The target is a glyoxalase from Streptomyces, possibly a single domain of it: MTQNSPNPLSSHVLLAAQKPVEQVLAYFADHGFDVGEVIASGFALTGPRTAYLETFGTAPDTTQSDELPLERLPREIADGIEAVAVLSPPDFGPTSY

The starting binder is an antibody Fv: VH: QVQLQESGPGLVKPSETLSLTCTVSGFSVSDYNWHWVRQAPGKGLEWLGVINFNFRTYYNTPFTSRLTISVDTSKNQFSLKLSSVTAADTAVYYCARLAFNTQTHWGQGTLVTVSS VL: EIVLTQSPDFQSVTPKEKVTITCRASQSVGEALHWYQQKPDQSPKLLIKHASELDSGIPSRFSGSGSGTDFTLTINSLEAEDAATYYCQQSFSNPWTFGQGTKLEIK

A model of the two together, with the target as the first chain:
């Protein structure tokens, strides 16, 4: 029916130095995301649009930024994150590659 | 119109399995995390567990051996099964979408009595 | 598991008075603390989310404050319809937990 795949949206979490990574991983897993393996100080974060809206207040396919905002995360979790980068190529906005 | 509706038997015998279904309308059951909460008569709210969009579950500690939460995407429903029930499991059972950056929804609740 | 302890368990109050209910978490939950109102024979109703944000349609006499472990729900100028049981709930980590409840009655 829809040509938009039901595939989850994707982003990449860049971890802050000097903070326990396990708490950040557990938080996103507990909130309904698939959490990738930590590679080079980051991990892939995958989930439906609605998980992103509930967690971040916006989603990779509707944000005008190349990063998701962190203000909706608990302070203890946000402190462990440098940025959450948008990796959602199926929604080709004006600035997509 | 009601968007979450609990259904199932109101009376269950001790040692048997309590089984409830939540019918979801207006949303796809596959796109959200779904919670079960109960409240024994005259008591507080008790969180039972959650099922996420990837069908991963988390159950509150006292229930890990007895509780199963599942989704039926074809019927747009999610369900609760609680095995080996006793009188202590008598409660109003709520299904819910507990969301704080979007919108929270509760079912109206259904009383389940565990009695011989 | 994060235990939420509310105070008081019960309070009998006069209309128009200011009411304060507290919730203390056994460990930090950041701002992931929410308040519900429940009237007899009804589902819980979300009042305050993220410690201090009013949910849509909630009267401005309700307010919330706090972060970390100590939280407060305030009702300024209590109305008769505010007689209910109030619960705090954390969404910081699984298992999610509720406080034991605070019952408010009107004198």
């Amino acid at each position: 029916m829809t040509q938009n795949s039901p595939n989850p949206l994707s982003s990449h979490v860049l971890l802050a130095a000097q903070k326990p990574v396990e708490q950040v991983l557990a938080y996103f897993a507990d909130h309904g995301f698939d959490v990738g393996e930590v590679i080079a100080s980051g991990f892939a974060l995958t989930g439906p649009r609605t998980a992103y809206l509930e967690t971040f207040g916006t989603a990779p396919d509707t944000t005008q930024s190349d990063e998701l905002p962190l203000e909706r995360l608990p302070r203890e979790i946000a402190d462990g994150i440098e940025a959450v980068a948008v990796l959602s190529p199926p929604d080709f906005g004006p600035t997509s590659y | 119109q009601v968007q979450l509706q609990e259904s199932g038997p109101g009376l269950v015998k001790p040692s048997e399995t309590l089984s409830l279904t939540c019918t979801v309308s207006g949303f796809s059951v596959s796109d959200y995390n779904w919670h079960w909460v109960r409240q024994a008569p005259g008591k507080g709210l008790e969180w039972l567990g959650v099922i996420n969009f990837n069908f991963r579950t988390y159950y509150n500690t006292p229930f890990t051996s007895r509780l199963t939460i599942s989704v039926d995407t074809s019927k747009n429903q999610f369900s609760l099964k609680l095995s080996s029930v006793t009188a202590a499991d008598t409660a109003v059972y709520y299904c819910a979408r507990l969301a704080f950056n979007t919108q929270t929804h509760w079912g109206q609740g259904t009383l389940v009595t565990v009695s011989s | 598991e994060i235990v939420l302890t509310q105070s008081p368990d019960f309070q009998s109050v006069t209309p128009k008075e200011k009411v304060t209910i507290t919730c203390r978490a056994s460990q930090s939950v950041g701002e992931a603390l929410h308040w519900y109102q429940q009237k007899p024979d009804q589902s819980p109703k979300l009042l305050i989310k993220h410690a201090s944000e009013l949910d849509s349609g909630i009267p401005s006499r309700f307010s919330g404050s706090g972060s970390g472990t100590d939280f407060t729900l305030t009702i300024n100028s209590l109305e008769a319809e505010d007689a209910a049981t109030y619960y705090c709930q954390q969404s910081f980590s699984n298992p999610w937990t509720f406080g034991q409840g605070t019952k408010l009655e009107i004198k």

Numbering runs sequentially along each chain rather than by an antibody scheme. Binder residues are marked VH or VL, and unmarked residues belong to the target. All structures and outcomes are computed rather than measured, with each effect reflecting how a predicted interface is rated.

The site combines helices and loops. In the starting model, CDR-H2 covers the loop residues Gly32 to Asp34 and the neighbouring Gly47 and Pro48. CDR-H1 and CDR-H3 meet a helix at Thr50 and Glu54. VL reaches Asp30 and His31, as well as the stretch from Arg72 to Ile77. Each variant is compared with the parent sequence, meaning the best design up to that point.

## Variant 1: VH F53D+R56G

This pair of CDR-H2 edits ranks far lower than the starting design. In the parent sequence, VH Phe53 lies against Gly32, Gly47 and Pro48, while VH Arg56 forms a salt bridge with Asp34 and hydrogen bonds to the backbone of Ala29 and Phe33. The variant has no reliable pose. Losing a ring and a positive charge while adding an acid near Asp34 is a plausible cause, but the two edits cannot be separated.

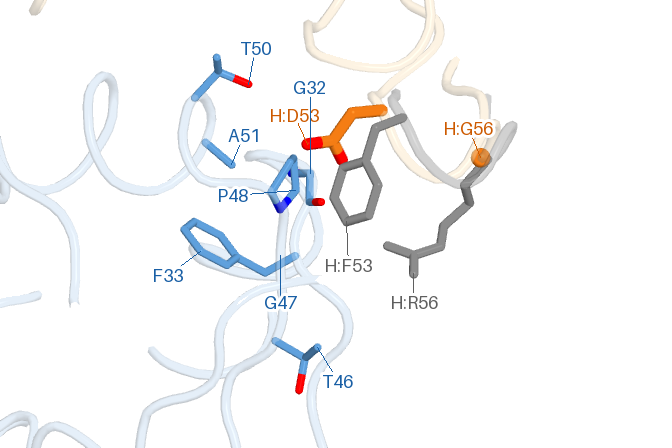
VH F53D+R56G is laid onto the parent pose, with old side chains in gray, new ones in orange and target residues, including Gly32, Phe33, Gly47 and Pro48, in blue. Throughout, dashed lines are the polar contacts of just the one model drawn; a bond that most other predictions lack is treated as absent in the text.

## Variant 2: VH N52Y+F53L

Predicted affinity is much lower with these neighbouring edits. VH Asn52 and VH Phe53 both rest on Gly32 in the parent sequence, and the variant cannot be placed with confidence. Glycine lets a partner come close to the backbone, so a bulky tyrosine may crowd this spot, while leucine lacks the flat face of phenylalanine.

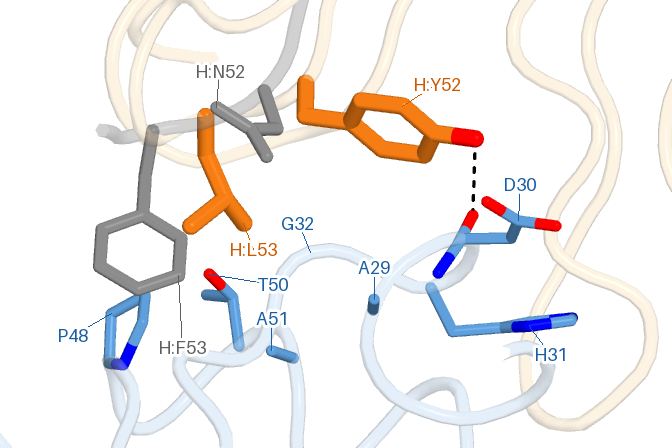
VH N52Y+F53L is shown with target His31, Gly32 and Pro48.

## Variant 3: VL G30S

Serine at this CDR-L1 position outperforms glycine in silico. VL Gly30 only grazes Glu76, whereas VL Ser30 sits against it and hydrogen bonds to the backbone of Arg75 and Glu76. A small hydroxyl side chain seems well suited to the backbone groups at the start of this helix. Elsewhere, VH Phe55 gains contact with Thr2 and Gln3, and VH Ala99 with Glu54. The edit joins the parent sequence.

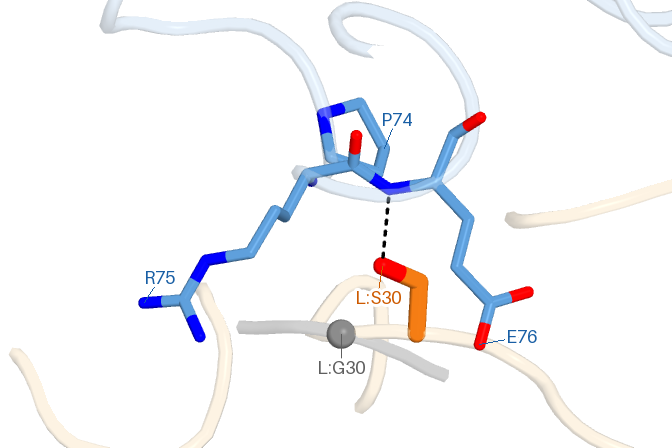
VL G30S appears beside target Pro74, Arg75 and Glu76.

## Variant 4: VL F92L

This CDR-L3 edit is expected to hurt. VL Phe92 touches Gln23, Pro74 and Ile77; leucine keeps the two hydrophobic partners but no longer reaches Gln23. The contacts of VH Phe55 with Thr2 and VH Ala99 with Glu54 also disappear. The patch probably rewards the reach of a ring as well as its hydrophobicity.

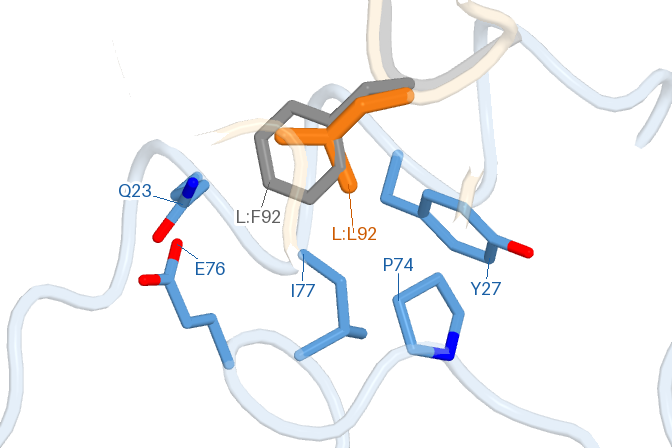
VL F92L is drawn among target Gln23, Tyr27, Pro74 and Ile77.

## Variant 5: VL N94R

With arginine at this CDR-L3 position, the design ranks far lower. VL Asn94 lies against Asp30 and hydrogen bonds to it through its own backbone. Arginine keeps both interactions and adds a salt bridge, while VH gains some contacts and loses the one with Gln3. These changes do not explain the drop, and they show that an added salt bridge need not improve a prediction.

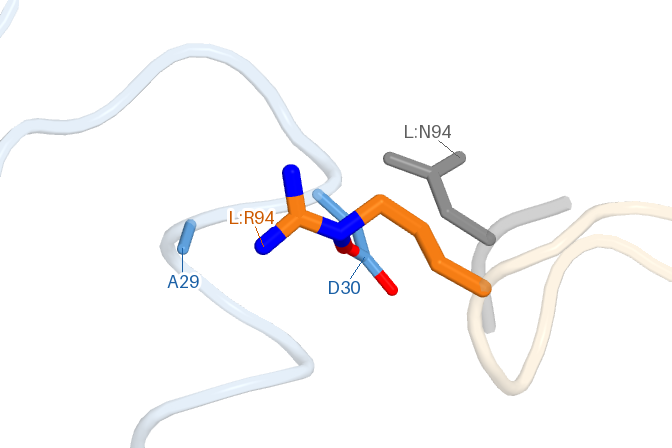
VL N94R is shown next to target Ala29 and Asp30.

## Variant 6: VL S30N+S91N

Replacing both serines with asparagine lowers predicted affinity sharply. In the parent sequence, VL Ser30 bonds to the backbone of Arg75 and Glu76, and the backbone of VL Ser91, in CDR-L3, bonds to His31. No dependable pose emerges for the variant. The larger amides may fit poorly at one or both positions.

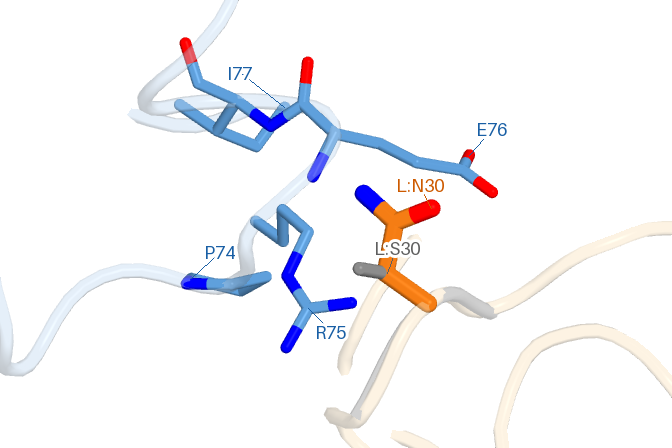
VL S30N is overlaid on the parent pose near target Pro74 to Ile77.

## Variant 7: VH Y32F+F53S

This combination underperforms by a wide margin in silico. In CDR-H1, VH Phe32 retains the tyrosine's contact with Thr50 and adds Glu54. VH Ser53, however, only brushes the surface that phenylalanine covers at Ser5, Gly32, Gly47 and Pro48. That lost packing looks the likelier cause, although neither edit is tested alone.

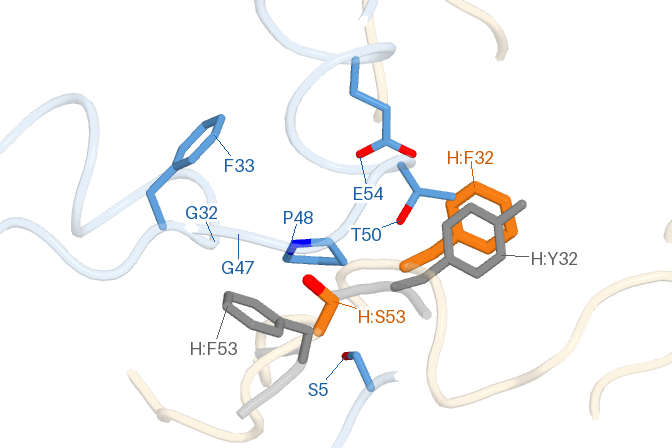
VH Y32F+F53S is shown with target Gly32, Pro48, Thr50 and Glu54.

## Variant 8: VH N54Y+F55I

These CDR-H2 edits leave the ranking about the same. VH Asn54 touches Asn4 and hydrogen bonds to Asp34. Tyrosine trades that bond for one to the Gly47 backbone and spreads over Asn4, Ser5, Gly47 and Pro48. Meanwhile, VH Ile55 gives up most of the phenylalanine's contact with Thr2 and Gln3. Gains and losses may cancel, and the parent sequence is retained.

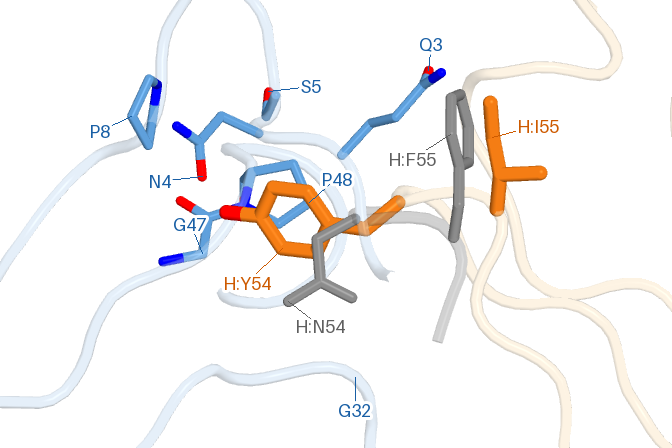
VH N54Y+F55I appears with target Gln3, Asn4, Ser5, Gly47 and Pro48.

## Variant 9: VL S30T+F92L

Together these edits rank far lower. They alter both the serine that bonds to Arg75 and Glu76 and the ring that covers Gln23, Pro74 and Ile77, and the resulting pose is uncertain. VL F92L alone costs less on the same parent sequence, which suggests that threonine adds a penalty, perhaps because its extra methyl group crowds the target backbone.

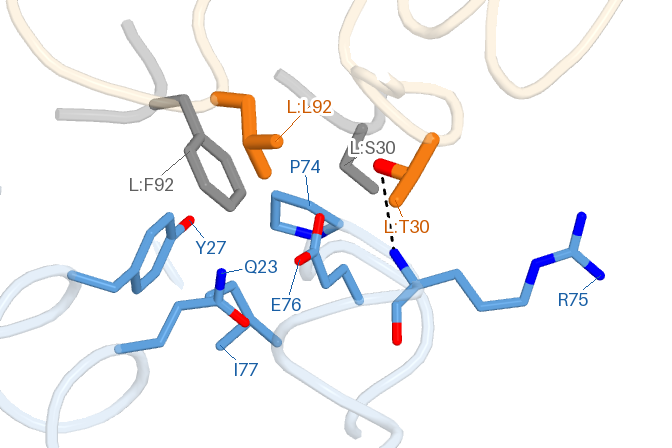
VL S30T+F92L is drawn with target Gln23 and Pro74 to Ile77.

## Variant 10: VH F53Y + VL S91R

Predicted affinity is lower for this pair. VH Tyr53 keeps most of the phenylalanine's packing, loses Gly32, and adds hydrogen bonds to Asp34 and the Thr46 backbone. VL Arg91 preserves the serine's backbone bond to His31, but its charge finds no partner. The contacts give no clear reason for the decline, though burying either new polar group could carry a cost.

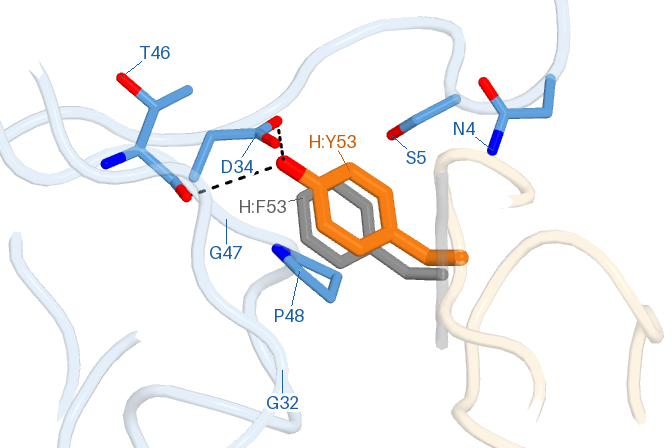
VH F53Y is shown among target Gly32, Asp34, Thr46 and Pro48.

## Variant 11: VH A99K + VL N94R

Adding these two positive charges is expected to hurt badly. In the parent sequence, VH Ala99 of CDR-H3 touches Glu54 and VL Asn94 meets Asp30. Despite those acidic neighbours, the variant yields no trustworthy pose. VL N94R is already strongly unfavorable alone, so little can be inferred about the lysine.

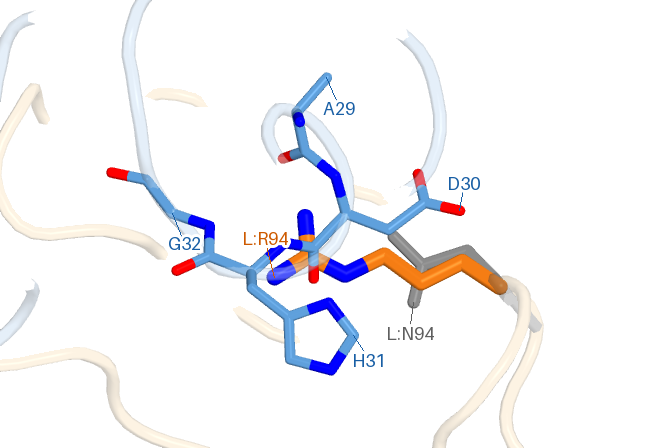
VL N94R is placed on the parent pose beside target Ala29 to Gly32.

## Variant 12: VH D31P + VL F92E

This variant falls far below the parent sequence in rank. VH Asp31, in CDR-H1, normally bonds to Thr50 through its backbone, and VL Phe92 covers Gln23, Pro74 and Ile77. The new pose is too uncertain to read. Proline may distort its loop, and glutamate would bring a charge onto a largely hydrophobic patch next to Glu76.

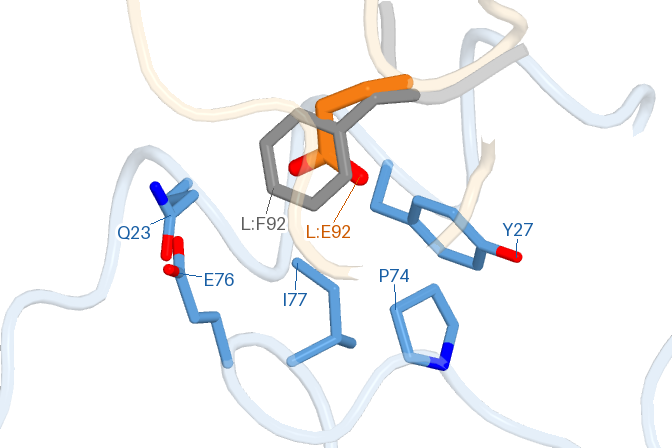
VL F92E is superimposed on the parent pose with target Gln23, Pro74, Glu76 and Ile77.

## Variant 13: VH T102Q + VL N94S

Predicted affinity is much higher with these edits. In CDR-H3 of the parent sequence, VH Thr102 rests on Leu53 and Glu54. The longer glutamine hydrogen bonds to the Thr50 backbone and engages Glu54 through both its side chain and its backbone. VL Ser94 keeps the asparagine's contacts with Asp30 in a smaller volume.

Elsewhere, VH Phe27 reaches Thr50 and VH Phe53 reaches Asp34, while VH Phe55 and VH Ala99 lose contacts. The glutamine's bonds along the helix offer an attractive explanation, but the serine may contribute too. Both edits are carried forward.

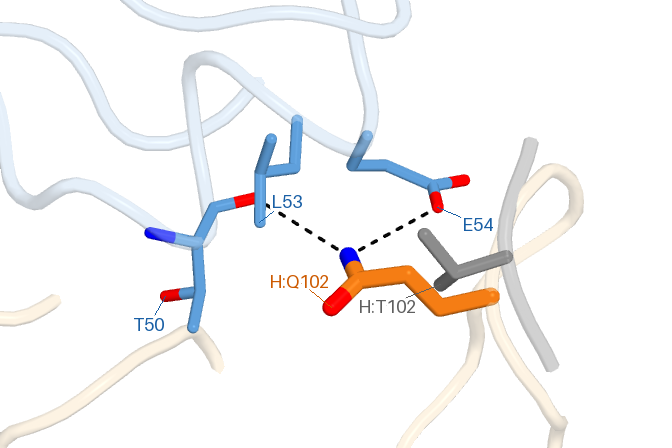
VH T102Q is shown against target Thr50, Leu53 and Glu54.

## Variant 14: VH R56K

This CDR-H2 edit makes essentially no difference to the ranking. VH Arg56 forms a salt bridge with Asp34, which lysine scarcely reaches. VH Phe53 loses contact with Phe33 and Asp34, while VH Asn52 gains a bond to the Ala29 backbone and contact with Gly32. The salt bridge thus appears dispensable here, perhaps because the loop compensates. The parent sequence keeps arginine.

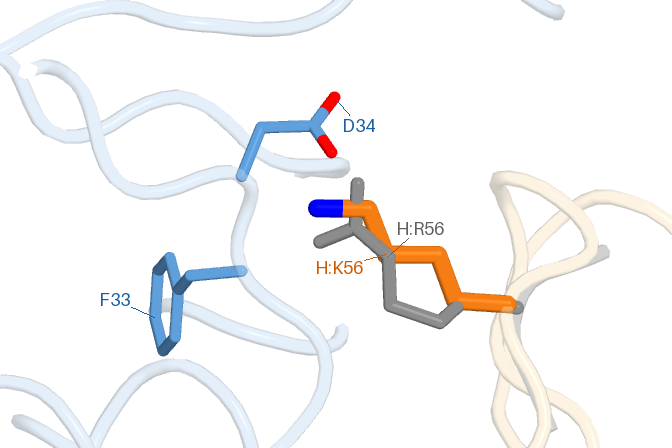
VH R56K appears next to target Phe33 and Asp34.

## Variant 15: VH F53A + VL S91L

The pair underperforms in silico. VH Phe53 spans Gly32 to Asp34, Gly47 and Pro48, whereas alanine retains only a faint touch on Pro48. VL Leu91 keeps the backbone bond to His31. The pose shifts, and although some contacts form, the bonds from VH Gln102 to Thr50 and from VH Asn101 to the Arg72 side chain are lost. Removing the ring may drive this, but the leucine cannot be excluded.

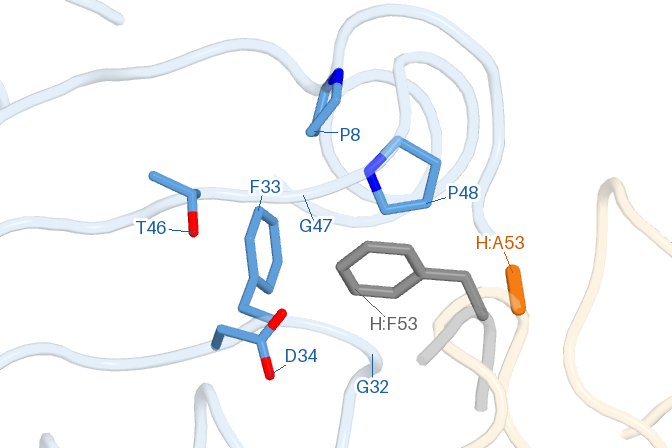
VH F53A is drawn with target Gly32, Phe33, Asp34, Gly47 and Pro48.

## Variant 16: VH Y58R+F100V

These edits, in CDR-H2 and CDR-H3 respectively, are expected to help. VH Tyr58 leans on Ala29, and arginine instead forms a salt bridge with Asp30. VH Val100 preserves the phenylalanine's backbone bond to Glu54, an interaction that needs no ring. VH Asp31 gains contacts with Thr50 and VH Asn52 bonds to Asp34, while a few others lapse, including VH Asn101 with Arg72. The new charge pair is a reasonable source of the gain, though it is not isolated. Both edits enter the parent sequence.

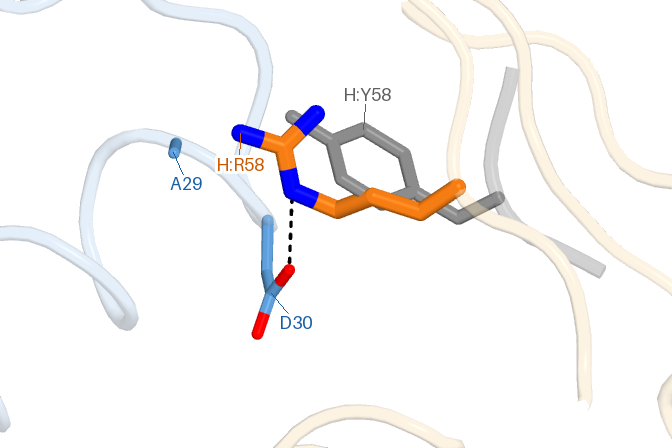
VH Y58R is shown beside target Ala29 and Asp30.

## Variant 17: VL A32I

Isoleucine at this CDR-L1 position ranks lower. It makes fuller contact with Pro74 than alanine does, but VL Ser30 loses its bonds to the backbone of Arg75 and Glu76, and VH Asp31 loses packing against Thr50. The added bulk probably nudges CDR-L1 away from its polar partners.

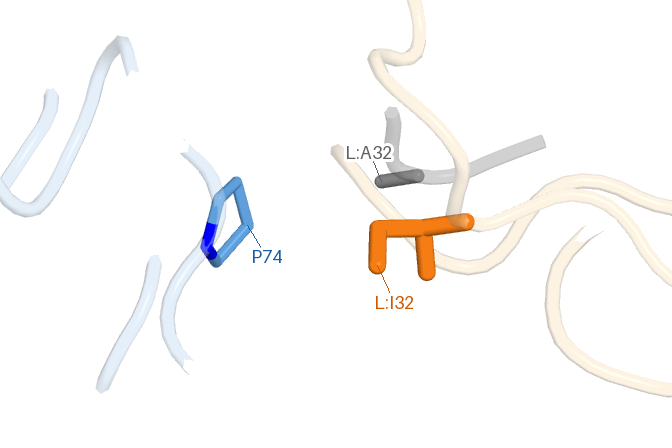
VL A32I appears with target Pro74.

## Variant 18: VL S94D

Predicted affinity is far lower with aspartate here. The backbone bond that VL Ser94 makes to Asp30 survives, but the new carboxylate sits against that acidic residue. The pose shifts, and CDR-H1 loses contacts with Thr50 and Ala51. Repulsion between the like charges is the likely cause.

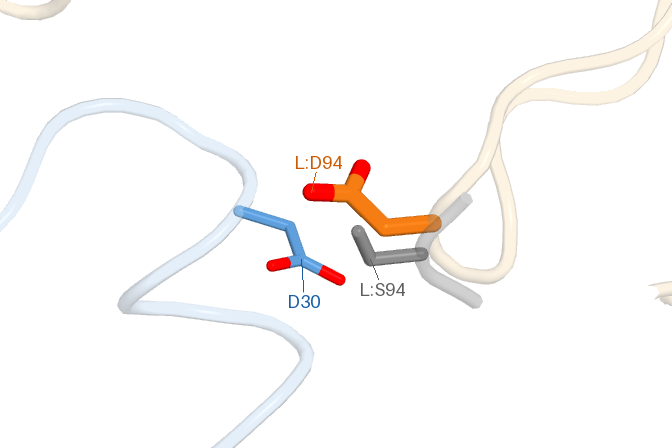
VL S94D is shown next to target Asp30.

## What the predictions favor

The best design is variant 16, which carries VH Y58R+F100V+T102Q and VL G30S+N94S. It ranks far higher than the start, and its interface is modelled with confidence.

Its sequence is: VH: QVQLQESGPGLVKPSETLSLTCTVSGFSVSDYNWHWVRQAPGKGLEWLGVINFNFRTRYNTPFTSRLTISVDTSKNQFSLKLSSVTAADTAVYYCARLAVNQQTHWGQGTLVTVSS VL: EIVLTQSPDFQSVTPKEKVTITCRASQSVSEALHWYQQKPDQSPKLLIKHASELDSGIPSRFSGSGSGTDFTLTINSLEAEDAATYYCQQSFSSPWTFGQGTKLEIK

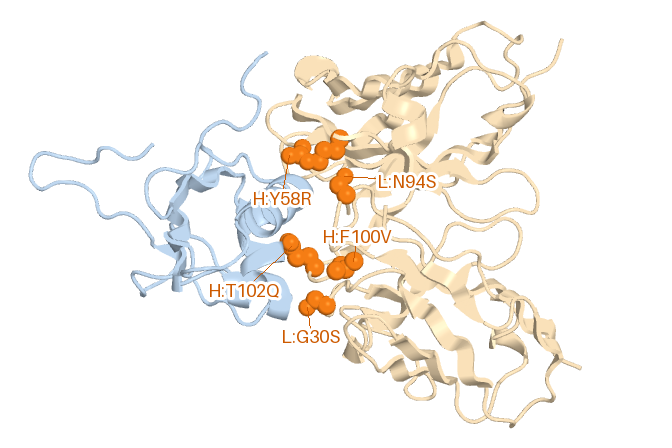
The whole final complex shows the target in pale blue, the binder in pale orange and the side chains that differ from the start as orange spheres.

At the helix bearing Thr50 and Glu54, the predictions favor a network of hydrogen bonds. VH Asp31 and VH Tyr32 meet Thr50, the backbone of VH residues 100 to 102 holds Glu54, and a long, neutral polar side chain, VH Gln102, links the two. Beside Gly47 and Pro48 they favor a flat hydrophobic ring, VH Phe53. Every variant replacing it ranks lower, although each carries a second edit. The target's acids take polar or basic partners, with VH Asn52, VH Asn54 and VH Arg56 at Asp34 and VH Arg58 at Asp30. VH positions 54 to 56 tolerate some change.

On VL, the preferred arrangement is a small hydroxyl at position 30 for the backbone of Arg75 and Glu76, a small residue at 32, and phenylalanine at 92 over Pro74 and Ile77. VL Glu31 pairs with Arg75. VL positions 91 and 94 bond through their backbones, and serine suits both in the best model.

The predictions argue against removing the ring at VH 53 or VL 92, enlarging VL Ser30 or VL Ala32, and placing either arginine or aspartate at VL 94.